# Nanobody design against an alphaproteobacterial transcriptional regulator

The target, a transcriptional regulator from Alphaproteobacteria, or possibly one domain of it: MFARLLETITDMQRDVGLADFTANEQQVYAAVVLLSNDTNEPVSIHDIRSHYLVRNIPMPTVYRSFNRLIGAEKITHIGGERSGLYAITA

The starting nanobody, numbered sequentially along its chain: QVQLVETGGGLVQAGGSLRLSCAASGNISSFLMMGWFRQAPGKQRELVAAIYFDGFTDYADSVKGRFTISRDNTKGSVYLQMNSLKPEDTAVYYCAAEDRGSPDPDDYYWGRGTQVTVSS

Here is the predicted structure of the unmutated complex.
Amino acid sequence: MFARLLETITDMQRDVGLADFTANEQQVYAAVVLLSNDTNEPVSIHDIRSHYLVRNIPMPTVYRSFNRLIGAEKITHIGGERSGLYAITA
Amino acid sequence: QVQLVETGGGLVQAGGSLRLSCAASGNISSFLMMGWFRQAPGKQRELVAAIYFDGFTDYADSVKGRFTISRDNTKGSVYLQMNSLKPEDTAVYYCAAEDRGSPDPDDYYWGRGTQVTVSS
Repeated sequence: MFARLLETITDMQRDVGLADFTANEQQVYAAVVLLSNDTNEPVSIHDIRSHYLVRNIPMPTVYRSFNRLIGAEKITHIGGERSGLYAITA
Repeated sequence: QVQLVETGGGLVQAGGSLRLSCAASGNISSFLMMGWFRQAPGKQRELVAAIYFDGFTDYADSVKGRFTISRDNTKGSVYLQMNSLKPEDTAVYYCAAEDRGSPDPDDYYWGRGTQVTVSS
């Protein structure tokens, strides 16, 4: 079962343009998607860091992942440098 | 070429307070994080506090509730307010920053350090 799920995940990663991202970057992205609950509403850094996909990732790695995902237009940092809000980029 | 300059270290009695300052030569909004590390004699350098580009702060468990990190974007400075100091807080305190464009994880710019000595 695990091997089949991994194969499926790998195929889906290519379909959504995540194939070149690390596992940590993908987990951070997935947390933002799941926390937005099928909406484009912003989600907070506090909720993201507490999410089980993210909470064991060191915070510097989480922020490097944010920076990479923002640069690739997968997520958006809402409200600039004083905001801890993020959303999925369409 | 980023330069970080620490000030505010010194000798203080247990229970006292100090405020450390770190001035950066660049735009601090271009950093992924700025923070403070410390190294006591015979110990490894450890993270004390960090502030990230969105304002989120993180602290070592040993200093939570006693230390507060903050930044002033207009002055390009980061501060560490250290309250309720203990002798075990004695160390050289280093300002550190990570550029958002850094290719390597944990590749920090480092200040020269400032000595904090807490006497009993």

Every structure and effect on binding here was computed, so each is a plausible guess rather than a measurement.

## CDR1, CDR2 and the target's Tyr63

We begin with the nanobody replacements Ser29Tyr/Leu32Ile/Asp58Glu/Pro103Ser. Predicted affinity for the target improved. In CDR1, Ile32 kept leucine's contacts with target Tyr63 and Arg64 and also reached Asn67. In CDR2, the longer Glu58 rested against target Met59, which aspartate had only grazed. Neither Tyr29 nor Ser103 made a lasting contact. Closer packing was a plausible explanation, though no single replacement could take the credit. This became the working design.

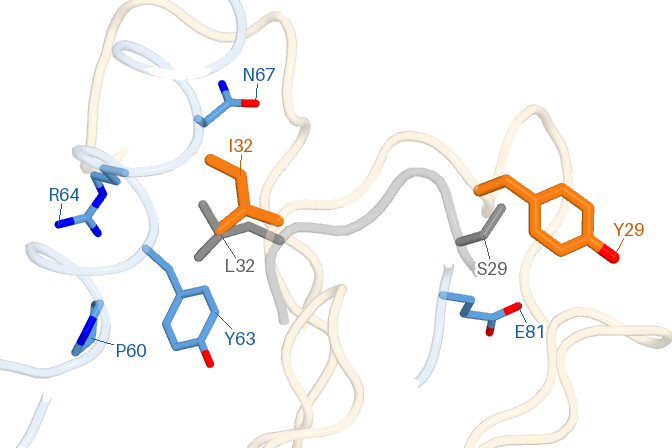
Leu32Ile and Ser29Tyr with target Tyr63, Arg64, Asn67 and Glu81, showing old side chains in gray, new ones in orange and target residues in blue. Only one of the repeated predictions is pictured each time, with dashes for its possible hydrogen bonds; some don't hold up in repeat predictions, and the text doesn't count them.

The Tyr52Arg/Phe56Tyr/Tyr108Asn variant was compared with the working design, and its predicted binding was far worse. It had no reliable pose. Tyr52 had lain against target Met59, Pro60 and Tyr63, Phe56 against His46, Arg49, Met59 and Tyr63, and Tyr108 in CDR3 had hydrogen-bonded to target Arg64. Arginine may have suited Tyr52's largely nonpolar surroundings poorly. The variant was dropped.

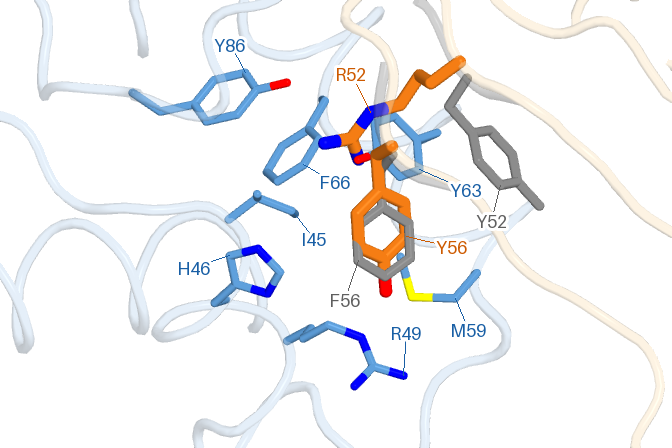
Phe56Tyr and Tyr52Arg laid onto the earlier pose, with target His46, Arg49, Met59 and Tyr63.

The model suggested that Tyr52Asn/Phe56Thr greatly weakened the interface. Again, no credible complex emerged. Two rings that had shared target Met59 and Tyr63 became small polar side chains, presumably leaving that surface uncovered. We could not tell which loss mattered, and both rings stayed.

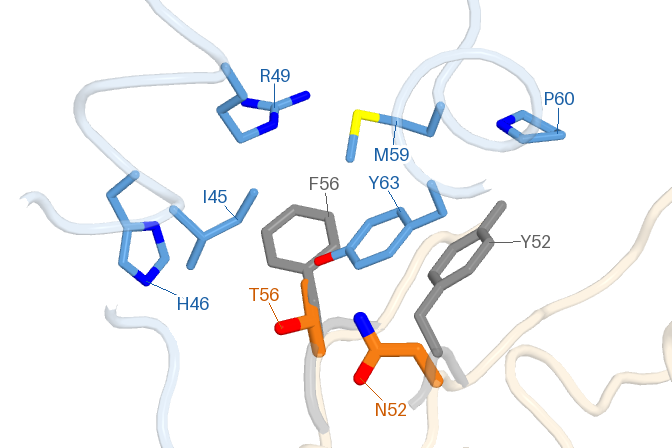
Phe56Thr and Tyr52Asn laid onto the earlier pose, with target Met59, Pro60 and Tyr63.

## CDR3 and the target's Asn67

Next came Ile32Leu/Glu58Asp/Arg100Leu, and predicted affinity fell sharply. Leu32 touched only target Asn67, and Asp58 left Met59 to brush Pro60. In CDR3, Arg100 had hydrogen-bonded to target Asn67, whereas leucine merely skimmed it and Ile70. The nanobody shifted, gaining a backbone bond from its Gly101 to target Asn67 but losing contacts with Met59, His77 and Tyr86. Thinner packing may have been the cost, and nothing was kept.

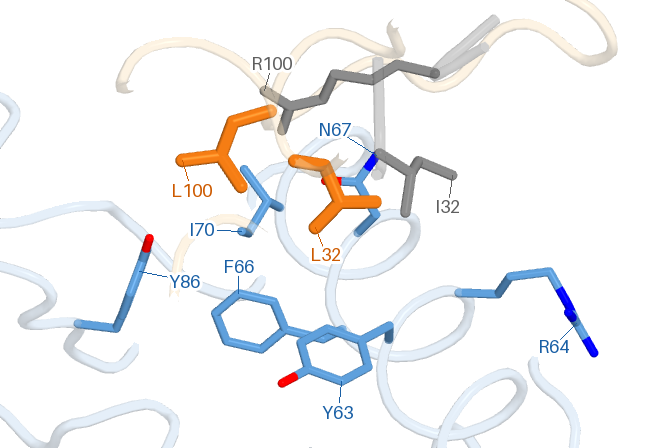
Ile32Leu and Arg100Leu with target Tyr63, Arg64, Asn67 and Ile70.

Set against the working design, Phe53Ile/Arg100Ile/Tyr108Trp was predicted to bind about equally well. Phe53 in CDR2 had contacted target Tyr63, His77 and Tyr86, while isoleucine only grazed Ile45 and Tyr86. Ile100 traded bonds to target Asn67 for nonpolar contact with Ile70, and Trp108 lost the bond to Arg64. As the pose moved, new contacts with target Ile45, Phe66 and Glu81 perhaps offset the losses. The working design stood.

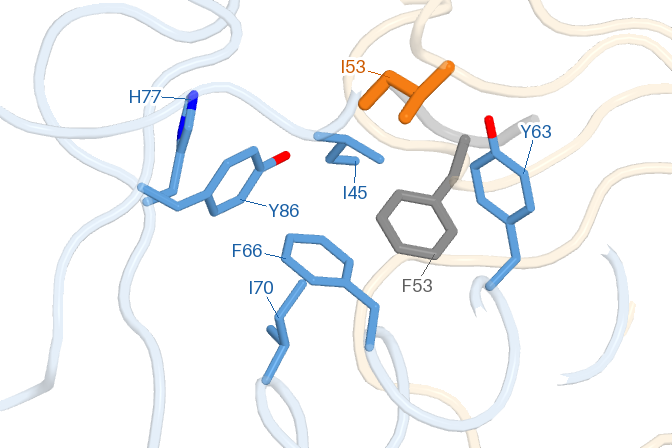
Phe53Ile with target Ile45, Tyr63, His77 and Tyr86.

In the model, Ile32Met/Glu58Phe/Arg100Met strengthened the interface. Met32 held target Tyr63 and Asn67 but released Arg64. Phe58 moved from target Met59 onto Pro60, which framework Leu47 now also touched. Met100 gave up arginine's hydrogen bonds and only brushed target Asn67 and Ile70.

The pose shifted, and the nanobody's Asp54 gained a salt bridge to target Arg49, while its Glu98 bonded to Asn67. Contacts with target Met59, His77 and Tyr86 were lost, as in the Ile32Leu/Glu58Asp/Arg100Leu trial, so those losses alone did not decide the outcome. Aromatic rings pack well against proline, which may have helped here. All three replacements were carried forward.

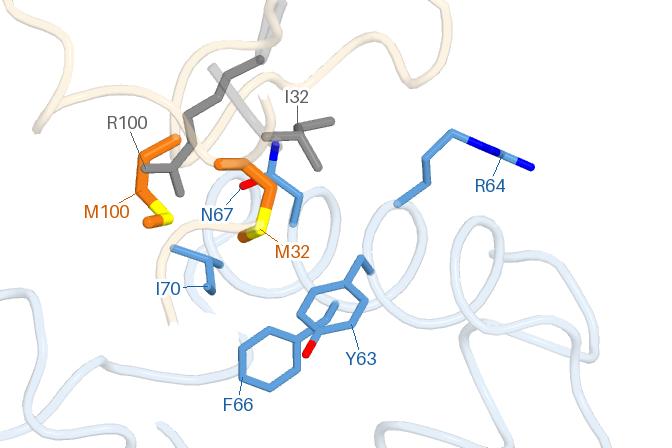
Ile32Met and Arg100Met with target Tyr63, Arg64, Asn67 and Ile70.

## The patch around the target's Met59 and Pro60

Then we had Phe53Glu/Phe58Asp/Ser102Tyr/Tyr108Val, for which predicted affinity dropped steeply. The model could not place it with confidence. Phe53 had sat against target Tyr63, Phe66 and Tyr86, and Phe58 against Pro60, while the two CDR3 residues had been peripheral. Burying carboxylates against such surfaces is generally costly, which may explain the result. We kept none of it.

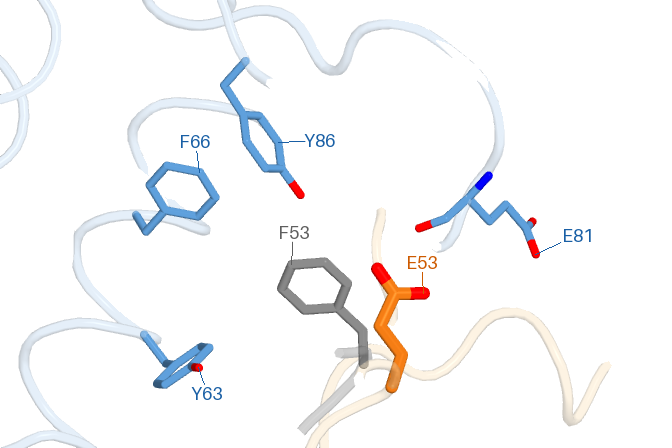
Phe53Glu laid onto the earlier pose, with target Tyr63, Phe66 and Tyr86.

Beside the working design, Tyr29Ser/Met32Leu/Phe58Asp/Asp99Arg was predicted to bind worse. Leu32 preserved methionine's contacts, Arg99 kept the backbone bond to target Asn67, and Ser29 lost only faint touches on Glu81 and Arg82. The clearest change was at target Pro60, which Asp58 scarcely reached and the nanobody's Leu47 no longer covered. That made position 58 the likeliest cause, and the variant was set aside.

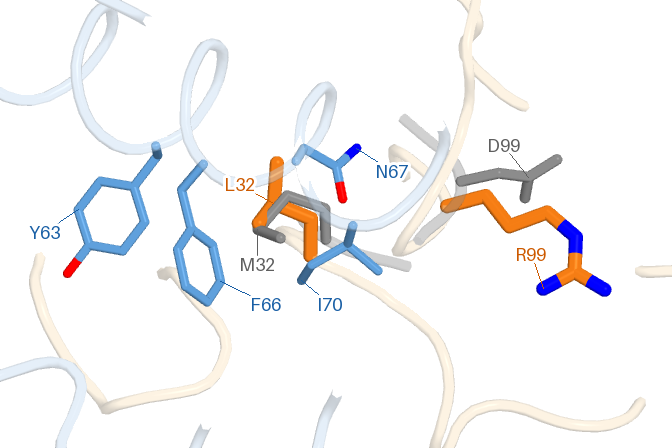
Met32Leu and Asp99Arg with target Tyr63, Phe66 and Asn67.

According to the model, Tyr29Val/Phe58Met/Glu98Gln severely weakened the interface. No dependable pose remained. Methionine replaced the ring on target Pro60, and glutamine removed the charge from a hydrogen-bond partner of target Asn67, while Tyr29 had contributed little contact. These fairly mild changes did not clearly explain so large a loss, and they were discarded.

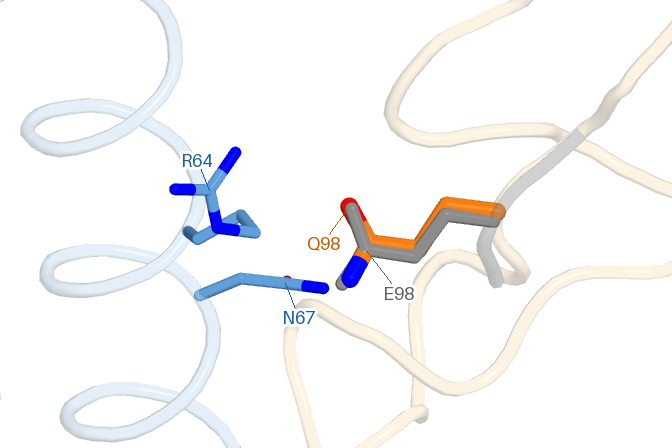
Glu98Gln laid onto the earlier pose, with target Arg64 and Asn67.

With Tyr29Thr/Phe53Pro/Ser103Ala, computed affinity was much lower. This variant also lacked a trustworthy pose. Tyr29 and Ser103 had hardly met the target, so suspicion fell on Pro53, which removed the ring from target Tyr63, Phe66 and Tyr86 and could have distorted CDR2. The working design was unchanged.

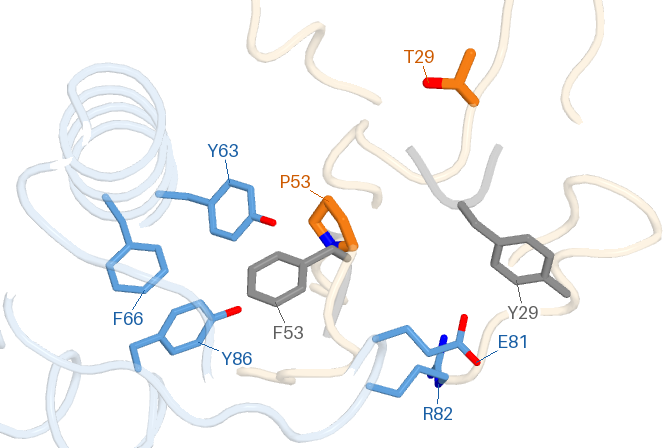
Phe53Pro and Tyr29Thr with target Tyr63, Phe66, Glu81, Arg82 and Tyr86.

The Met34Leu/Phe56Ala variant was weighed against the working design, and its predicted binding was better. Position 34 in CDR1 had no stable target contact before or after. Phe56 had pressed on target Arg49, Met59 and Tyr63, which alanine only grazed, but the nanobody's Tyr52 and Phe58 now both reached Met59. Removing one ring may have let its neighbours settle closer, although an internal effect of Leu34 could not be excluded. This became the working design.

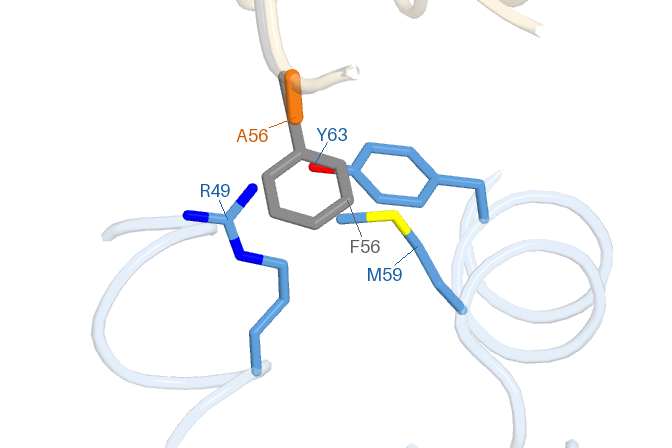
Phe56Ala with target Arg49, Met59 and Tyr63.

## CDR2 and the target's Arg49

The model indicated that Tyr52Leu/Asp54Gln/Phe58Val/Ser102Trp weakened the interface greatly. It found no convincing pose. Asp54 had formed a salt bridge with target Arg49, bonded to Tyr63 and touched Ile45, and neutral glutamine could not supply that charge pairing. Both rings on target Met59 also went, and a bulky tryptophan appeared near Asn67. Any of these could have contributed, and none was retained.

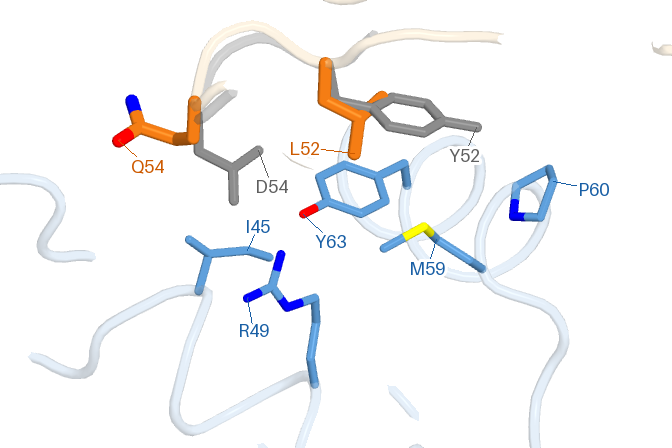
Asp54Gln and Tyr52Leu laid onto the earlier pose, with target Arg49, Met59 and Tyr63.

Tyr52Glu/Asp54Ala/Thr57Pro followed, and predicted affinity worsened drastically. No arrangement of the complex was reliable. Glutamate put a charge where tyrosine had covered target Met59 and Tyr63, and alanine could form neither of Asp54's polar links. Proline, replacing a threonine that just brushed target Met59, may also have strained the loop. The working design remained.

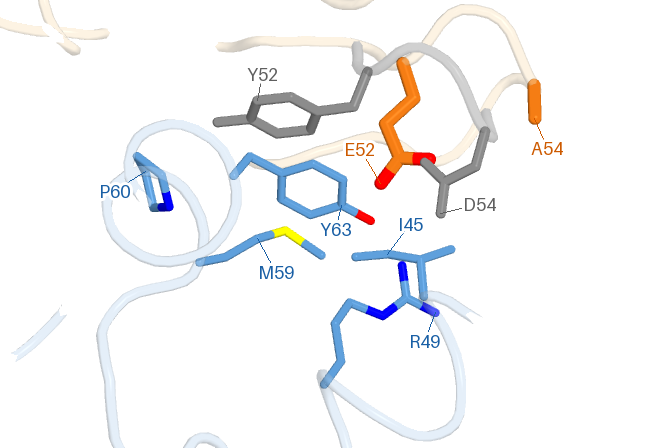
Asp54Ala and Tyr52Glu laid onto the earlier pose, with target Ile45, Arg49, Met59 and Tyr63.

Compared with the working design, Met32Leu/Ala56Phe/Phe58Asp/Ser103Pro was predicted to bind far worse. All four restored starting residues. Leu32 kept target Asn67 but lost Tyr63 and Phe66, and Pro103, like serine, stayed clear of the target. Phe56 regained target Met59 and Tyr63, but Asp58 only skimmed Pro60, and the nanobody's Tyr52 and Leu47 came off Met59 and Pro60, respectively. New contacts with target Ile70 and Arg82 and a salt bridge to Arg64 apparently could not compensate. The variant was dropped.

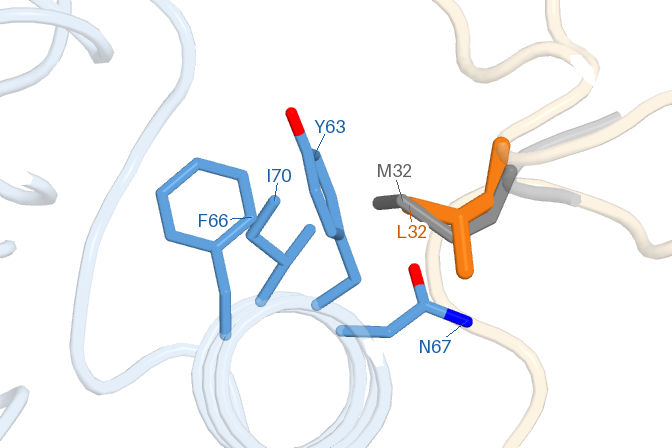
Met32Leu with target Tyr63, Phe66 and Asn67.

## The CDR3 backbone and the edge of CDR2

In the model, Asp99Arg/Pro105Ser left the interface about as strong as before. Position 99 bonded to target Asn67 through its backbone, which presumably explained why reversing its charge was tolerated. Pro105 had leaned on target Arg68, whereas serine only brushed Arg64, at little apparent cost. The pair was not adopted.

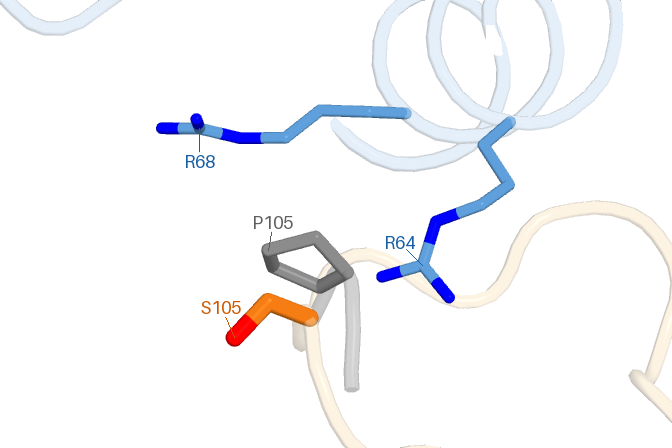
Pro105Ser with target Arg64 and Arg68.

For Asp54Trp/Met100Gln, predicted affinity fell a long way. The pose became uncertain. Met100 had only grazed target Asn67 and Ile70, so the likelier cause was tryptophan, which removed the charge facing target Arg49 and added bulk beside Ile45 and Tyr63. Neither replacement was kept.

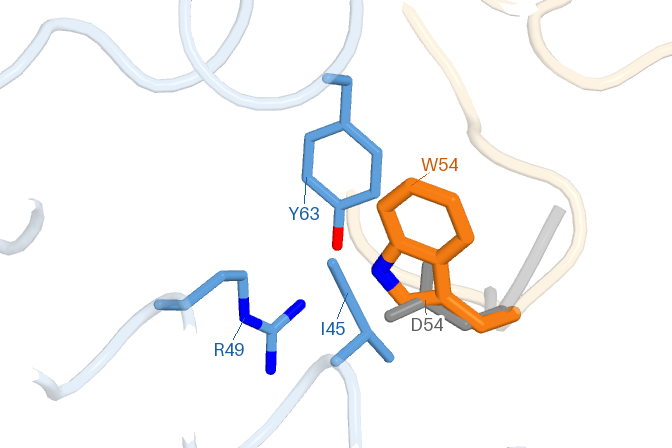
Asp54Trp laid onto the earlier pose, with target Ile45, Arg49 and Tyr63.

The Thr57Asp/Phe58Ser/Gly101Asp variant met the working design, and its computed binding was far poorer. It could not be positioned reliably. Serine removed the ring from target Met59 and Pro60, and Asp57 brought a charge close by. Gly101 had bonded to target Asn67 through its backbone, and a side chain there may have disturbed that geometry. All three were discarded.

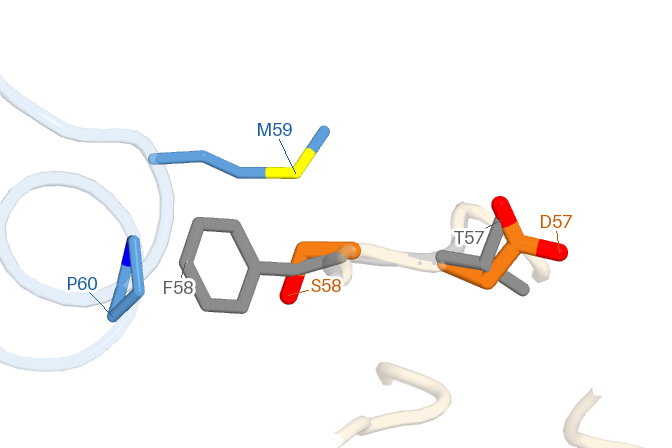
Phe58Ser and Thr57Asp laid onto the earlier pose, with target Met59 and Pro60.

The model suggested that Tyr52Ser/Phe58Met/Ser103Tyr left a much weaker interface. It offered no credible pose. Ser103 had made no lasting contact, while Tyr52 and Phe58 had together covered target Met59, Pro60 and Tyr63. Losing both rings was the probable cause, though crowding by the new tyrosine was possible. The working design stood.

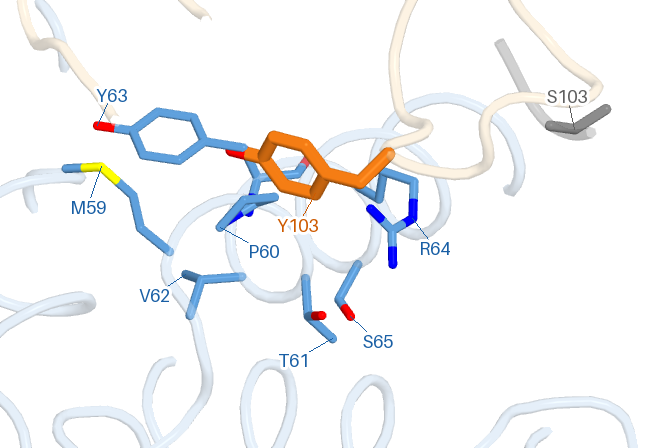
Ser103Tyr laid onto the earlier pose, with the target stretch from Met59 to Ser65.

With Thr57Val/Ser102Arg, predicted affinity was essentially maintained. Valine, similar in shape to threonine, brushed target Met59 just as lightly. Arg102 made a backbone bond to target Asn67, which serine had only grazed, and the nanobody's Ser103 reached target Arg68. These extra contacts brought no clear gain, and the pair was not carried forward.

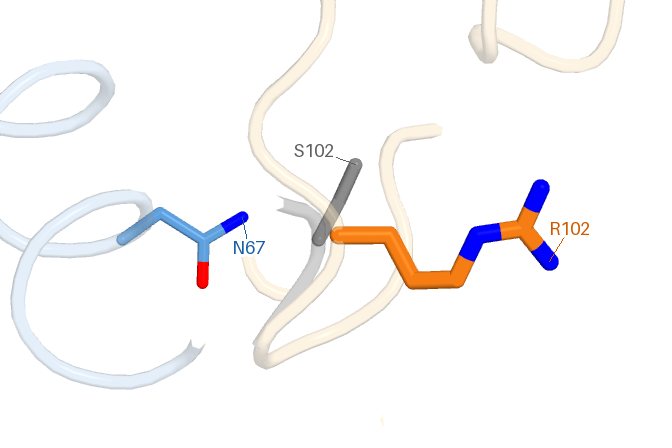
Ser102Arg with target Asn67.

## What this target wants

The best design was the one reached with Met34Leu/Phe56Ala. Relative to the start, it carried Ser29Tyr/Leu32Met/Met34Leu/Phe56Ala/Asp58Phe/Arg100Met/Pro103Ser. It was predicted to bind far better, with moderate confidence in the modelled interface.

Its sequence: QVQLVETGGGLVQAGGSLRLSCAASGNIYSFMMLGWFRQAPGKQRELVAAIYFDGATFYADSVKGRFTISRDNTKGSVYLQMNSLKPEDTAVYYCAAEDMGSSDPDDYYWGRGTQVTVSS

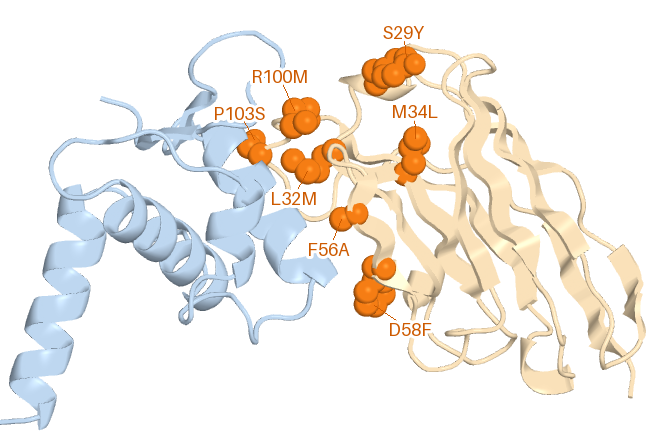
The whole final complex, with the target in pale blue, the nanobody in pale orange and side chains that differ from the start as orange spheres.

The predictions favored nonpolar cover for the target's helical surface. Nanobody Tyr52 and Phe58 shared target Met59, while Phe58 and Leu47 enclosed Pro60. Met32, Tyr52 and Phe53 gathered around target Tyr63, with Met32 and Phe53 also reaching Phe66. Position 56 could be small when the neighbouring rings were present.

They also favored a compact, acidic Asp54 facing target Arg49 and Tyr63, and hydrogen bonds to target Asn67 from the nanobody's Glu98 and the backbones of residues 99 and 101. Positions 57, 99, 102 and 105 accepted some variation, and position 100 did not need arginine.

The changes to avoid, by these predictions, were replacing nanobody Tyr52 or Asp54, giving up the ring at 58, and putting a charge or proline at 53. Every such variant fared worse, although each carried other replacements too, so these remained inferences about individual positions.